Biochemist: The target is a TfoX family protein from Betaproteobacteria, possibly a single domain of it: MPKPLTPRQRFAHHVVDALRGFGPVEARAMFGGFGIFRHGLMFGLIADDQLYFKADDQSAPEFAARGLNPFRYTAKGRTTELRYFQAPPEVFDDDQQMAEWAGKGYECALRAQRVKDARSARSAARRKATPRPRPG

The starting design is a 92-residue minibinder: MRLSKELVPFLAYALVQLDVDPEEAEEVLERLAKVEDEEEAEKVVEEVLREGKEDVLEGLEEVLGSGYVFDDSEEDKILRIILEAIKKKLSR

A model of the two together, with the target as the first chain:
């Protein structure tokens, strides 16, 4: 007999199904929640049965205009806030809305990857420029 | 585990904010969470580098090197040791 899905797994399956109009995505378990991936890039986060989409300076105002909050995690009085904002609730009732908002998250993930690639190229160039150890 | 169960997710989410791969971040953090001294920290950092997961270490250097306020707790002493090991190995 297959094991019943947990409530968290059921929500993750619901999210993946609701994203069919956007395209193929994966939910991968991590840190007690799920990351939502497309083509190996994380663009969504599930925590506490809430879906969040990745945002940056370009897209965050669209979330803020709707009163949507970023995800926050606090440990030992220290808080890290992610630029992952709550999905508007209507995305679960409208495949077109889900695709549009997921698209904002995925485009943000693509922009972040381009910055990350440029940073990695700069670090690699700098290591090549480092003086070689003496003698020799 | 030397690092608390709360601190590991905190660092992992901070790494996700920096676009570090979350599965690699979790894997590396779980290994670093068991480190007890400088020799162990350097060994884990070297292994992570050999595995091609240097972006996790670069992200940790950024998280711990700017904005993280260390206190005198044993776990923060270990984090400081980890940070120094990362700095040492990435400068090569």

Where do they meet?

Structural biologist: The binder's first two helices lie against target strands and loops bearing Met30, Phe31, Phe37, Met42, Leu45, Tyr73 and Leu82. Around these sit the target's positively charged Arg28, Lys54, Lys76, Arg78 and Lys116. All structures and effects here are computed, with outcomes scored on a predicted interface and none confirmed by experiment. Each candidate is compared with the template, the best design so far.

Biochemist: What happens with F10M and Y68H together?

Structural biologist: They are predicted to weaken binding greatly. The binder's Phe10, in helix 1, rests against the target's Tyr73, Ala75 and Arg78 through Thr80, while its loop residue Tyr68 hydrogen-bonds to Arg78. In the candidate the binder shifts, taking Met10 to the target's Met30, Phe31 and Leu45, and His68 to Ala29 and Phe31. The two rings probably help hold the original placement, though their roles cannot be separated here.

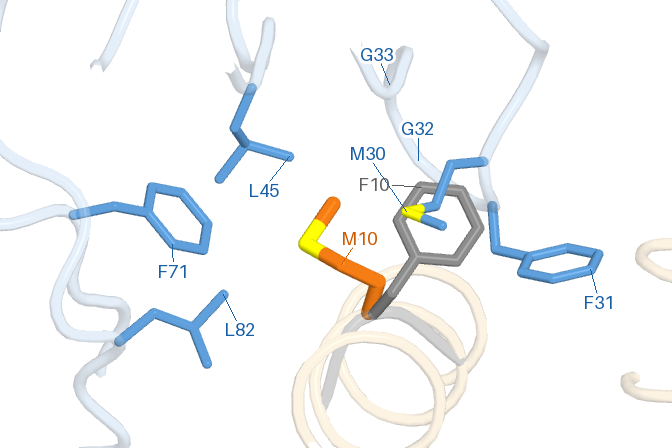
F10M near target Met30, Phe31 and Leu45, with the old binder laid onto the new pose, the old side chain gray, the new one orange and target residues blue. Each close-up shows one of several predicted models, with close polar atoms joined by dashes; the text goes by what most predictions agree on, which may be fewer bonds.

Biochemist: And A14F with E23L?

Structural biologist: That candidate is inferior by the score. The binder's Phe14 leans on target Thr80, which alanine only grazed. In helix 2, Leu23 touches the target's Arg28 and Phe37 but cannot keep glutamate's salt bridge to Arg28. The binder's Asp76 also loses its bridge to target Arg78. The added nonpolar contact may not repay the lost charge pairs.

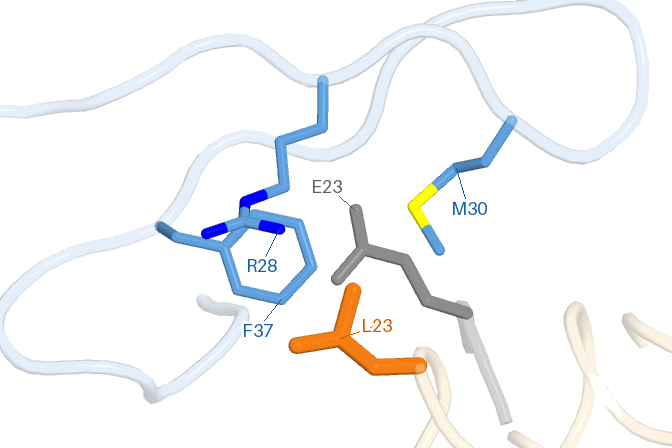
E23L beside target Arg28, Met30 and Phe37.

Biochemist: What about F10W?

Structural biologist: Predicted binding is essentially unchanged. Tryptophan keeps most of phenylalanine's contacts, gives up target Thr79 and adds a hydrogen bond to the backbone of Arg78. This patch seems to accept either aromatic ring. The template keeps Phe10.

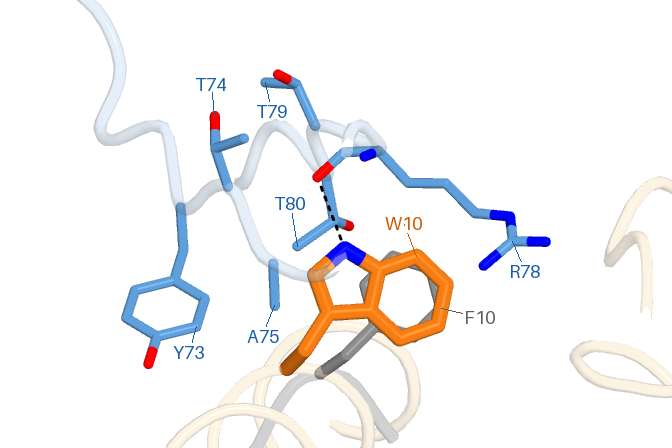
F10W among target Tyr73, Ala75, Arg78 and Thr80.

Biochemist: How does Y13D fare?

Structural biologist: It is far inferior by the score. The binder's Tyr13 reaches from helix 1 into a hydrophobic cluster of target Phe31, Leu45, Phe71, Tyr73 and Leu82. With aspartate, the binder cannot be placed reliably. A short, charged side chain would both leave that space unfilled and be costly to bury.

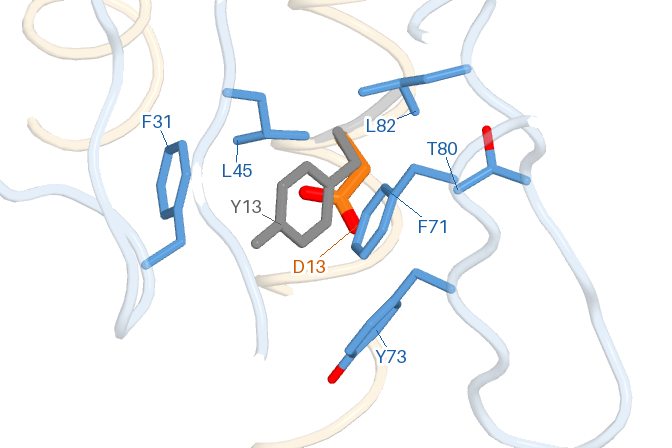
Y13D, laid onto the earlier design's pose, near target Phe31, Leu45, Phe71, Tyr73 and Leu82.

Biochemist: And an uncharged residue there, Y13S?

Structural biologist: This too is predicted to weaken binding sharply, and again the binder's position is uncertain. Charge therefore cannot be the whole explanation. What serine and aspartate both lack is the large ring that spans the cluster.

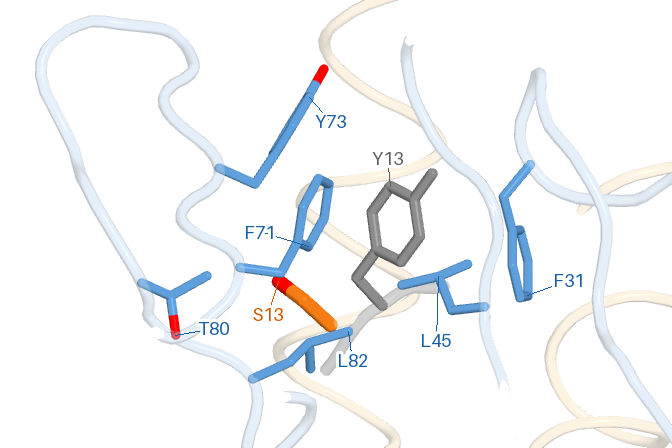
Y13S with target Phe31, Leu45, Phe71, Tyr73 and Leu82.

Biochemist: What comes of V20E plus E26W?

Structural biologist: Weaker binding is predicted. The binder's loop position 20 only brushes target Lys116 as either valine or glutamate, so no salt bridge appears. In helix 2, Trp26 keeps the contact Glu26 has with target Phe31 and adds Met30. These contacts do not explain the decline, and either mutation could be responsible.

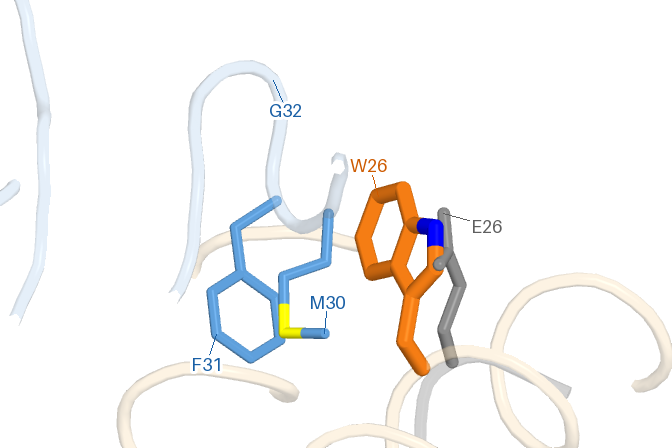
E26W next to target Met30, Phe31 and Gly32.

Biochemist: What does Q17M do?

Structural biologist: By the score, it is much inferior. The binder's Gln17, in helix 1, lies against target Leu82 and hydrogen-bonds to the backbone of Arg83. Methionine is similar in length but lacks the amide, and no dependable arrangement of the complex emerges. That suggests the hydrogen bond helps fix the helix in place.

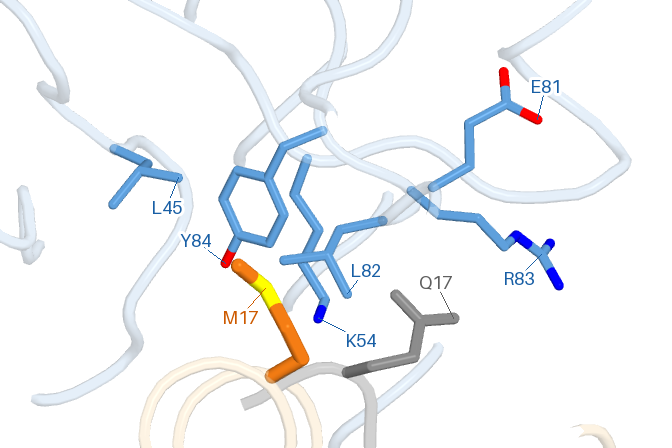
Q17M near target Leu82, Arg83 and Tyr84.

Biochemist: How about D55E with D76G?

Structural biologist: The pair is predicted to strengthen binding and becomes the template. In the binder's helix 4, Asp55 hardly reaches target Lys116, whereas glutamate, one carbon longer, forms a salt bridge with it. In helix 5, Gly76 gives up aspartate's bridges to target Lys76 and Arg78, while the binder's Glu6 gains contact with target Ala75 and Lys76. The new bridge may help, or the binder may settle better without Asp76, but neither mutation is seen alone.

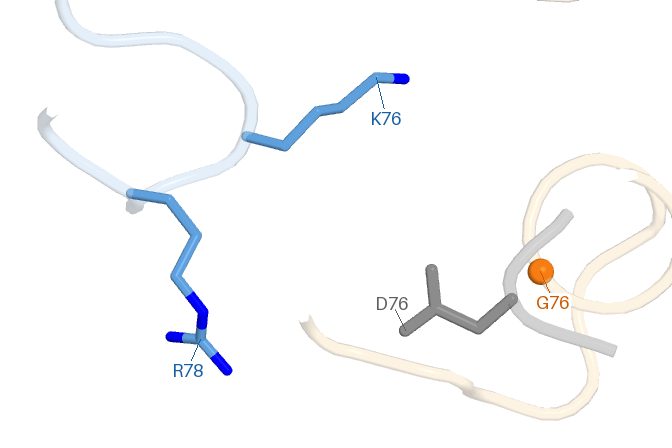
D76G with target Lys76 and Arg78.

Biochemist: On that template, what about A12W and E26Q?

Structural biologist: This candidate is superior by the score, so both mutations carry forward. The binder's Ala12, in helix 1, touches only target Phe31, while tryptophan covers Met30, Phe31, Met42 and Leu45. Gln26 keeps what glutamate has in the template: contact with Met30 and Phe31 and a hydrogen bond to the Phe31 backbone. Phe31 also trades partners, losing the binder's Tyr13 and Val16 and gaining Val8, Pro9 and Leu29. Filling the hydrophobic patch is a plausible cause, although removing the charge at 26 may contribute.

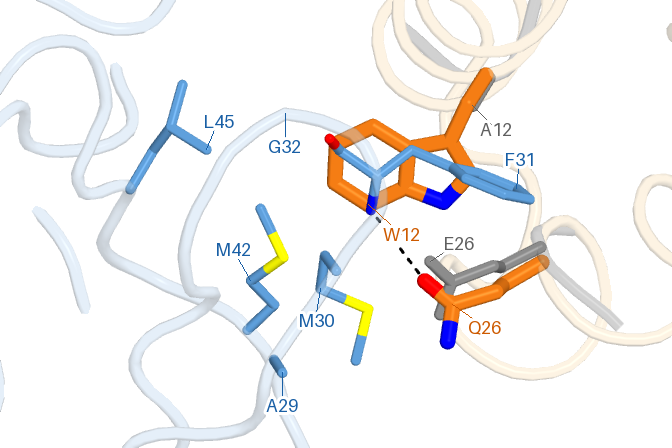
E26Q and A12W with target Met30, Phe31, Met42 and Leu45.

Biochemist: And E23Q with L29I?

Structural biologist: The score hardly moves, and the template stands. The binder's Gln23 replaces the salt bridge to target Arg28 with a hydrogen bond and still touches Met30 and Phe37. Further along helix 2, Ile29 meets target Phe31 just as leucine does. A neutral polar partner seems enough for Arg28, at least in this combination.

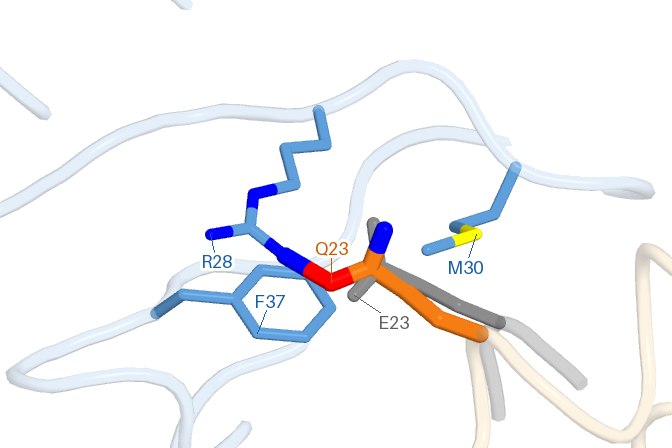
E23Q facing target Arg28, Met30 and Phe37.

Biochemist: What does Y13S do now that Trp12 is beside it?

Structural biologist: It is predicted to weaken binding, though less severely than before. Here the binder's Tyr13 contacts target Gly32, Leu45, Phe71, Tyr73 and Leu82 and hydrogen-bonds to the Gly32 backbone. Serine touches only Thr80 and Leu82. The binder's Trp12 also loses target Leu45, and its Val16 loses Tyr84. The mutations carried forward may cushion the loss, but they do not replace the ring.

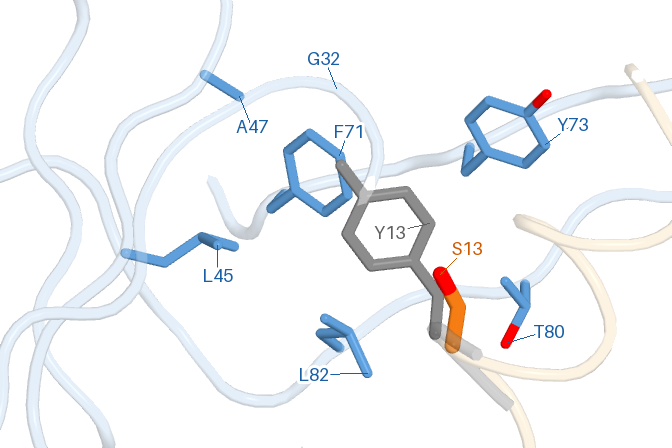
Y13S amid target Gly32, Leu45, Phe71, Tyr73, Thr80 and Leu82.

Biochemist: And W12E?

Structural biologist: A large drop in binding strength is predicted. The binder's Glu12 still touches target Met30 and Phe31 and adds a hydrogen bond to the Phe31 backbone, but it lets go of Met42 and Leu45. Helix 2 loosens too, with Glu23 and Gln26 both losing target Met30. A carboxylate is probably a poor substitute for a broad ring on such a nonpolar surface.

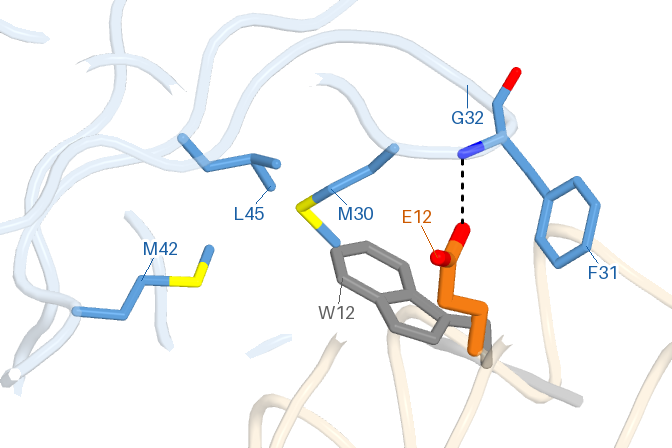
W12E with target Met30, Phe31, Met42 and Leu45.

Biochemist: What is the effect of V69A?

Structural biologist: The candidate is about level with the template and is not adopted. This binder loop residue hydrogen-bonds to target Arg78 through its own backbone, which alanine does just as well.

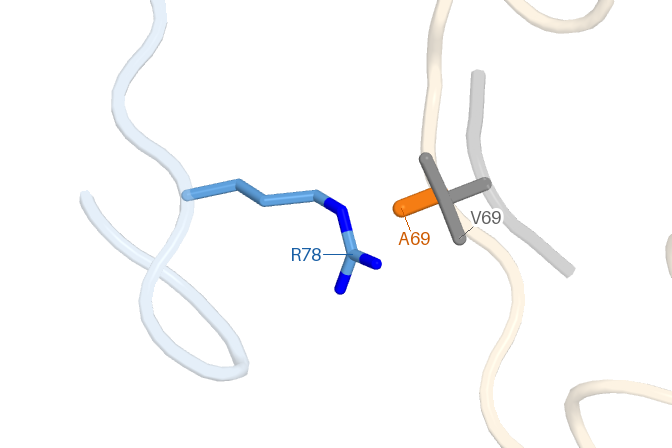
V69A beside target Arg78.

Biochemist: And V69K together with E75D?

Structural biologist: Predicted binding stays much the same, as does the template. The binder's Lys69 retains the backbone hydrogen bond to target Arg78. In helix 5, the shorter Asp75 loses glutamate's salt bridge and scarcely reaches target Lys76. That bridge appears dispensable, unless the two mutations offset each other.

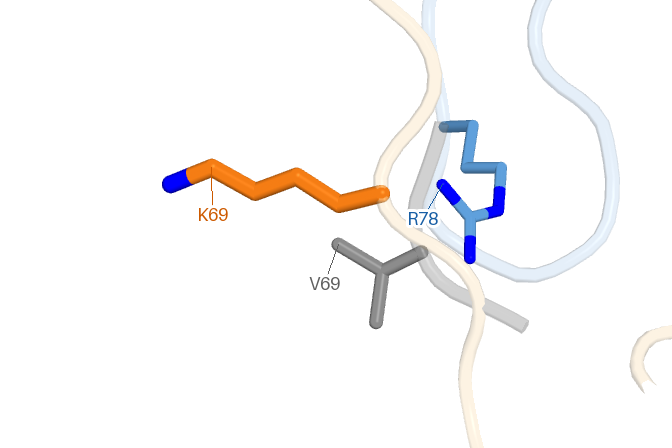
V69K next to target Arg78.

Biochemist: What about E75W?

Structural biologist: It comes out inferior by the score. The binder's Trp75 rests against target Lys76 in place of the salt bridge, and Val69 loses its backbone hydrogen bond to target Arg78. Since the aspartate candidate loses the bridge without evident cost, the likelier problem is that the bulky ring disturbs the nearby binder loop.

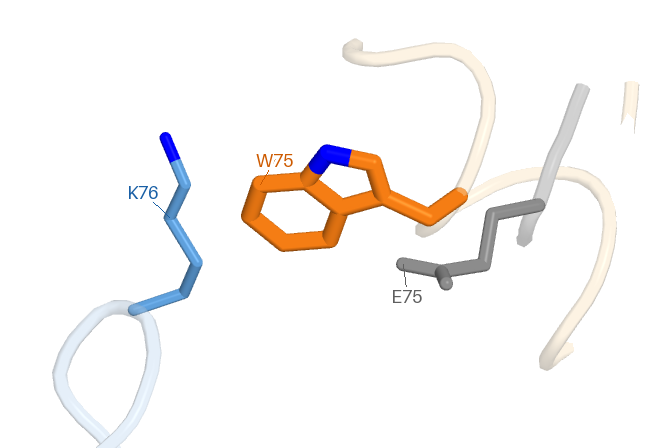
E75W against target Lys76.

Biochemist: How does P9T turn out?

Structural biologist: It is predicted to strengthen binding and joins the template. The binder's Thr9 touches target Phe31 and Tyr73, as proline does. Elsewhere, its Val16 gains target Met42, and its Glu6 loses a backbone hydrogen bond to Tyr73. Replacing the rigid proline may let helix 1 settle a little differently, but the contacts offer no clear explanation.

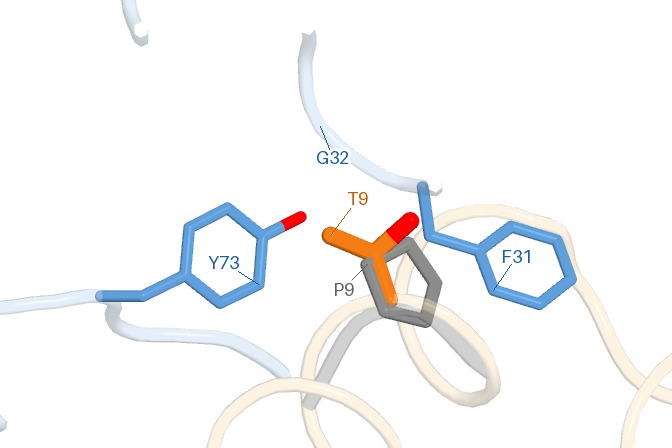
P9T with target Phe31, Gly32 and Tyr73.

Biochemist: Which design is best overall?

Structural biologist: The one carrying P9T, A12W, E26Q, D55E and D76G. It is far superior to the starting design by the score, and its interface is predicted with confidence. Its sequence is: MRLSKELVTFLWYALVQLDVDPEEAQEVLERLAKVEDEEEAEKVVEEVLREGKEEVLEGLEEVLGSGYVFDDSEEGKILRIILEAIKKKLSR

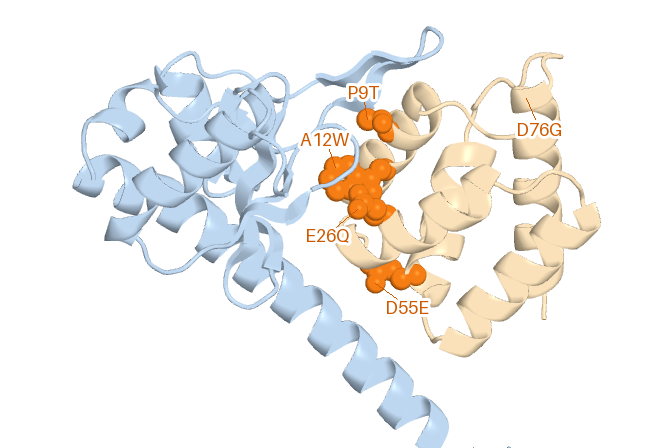
The whole final complex, with the target pale blue, the binder pale orange and the side chains that differ from the start as orange spheres.

Biochemist: So what does this target want from a binder?

Structural biologist: The predictions favor a first helix with three aromatic side chains. These are phenylalanine or tryptophan at 10 against the target's Tyr73 and Arg78, tryptophan at 12 over Met30, Phe31 and Met42, and tyrosine at 13 among Leu45, Phe71, Tyr73 and Leu82. They also favor glutamine at 17 to reach the target's Arg83 backbone, and threonine over proline at 9.

Around that core, the evidence comes largely from paired mutations and is less certain. It supports glutamate or glutamine at binder position 23 for target Arg28, glutamine at 26 for the Phe31 backbone, and glutamate at 55 for Lys116, alongside glycine at 76. Position 69 works through its backbone and tolerates varied side chains. The predictions argue against small or acidic residues at 13, an acid at 12, losing the amide at 17 and a bulky ring at 75.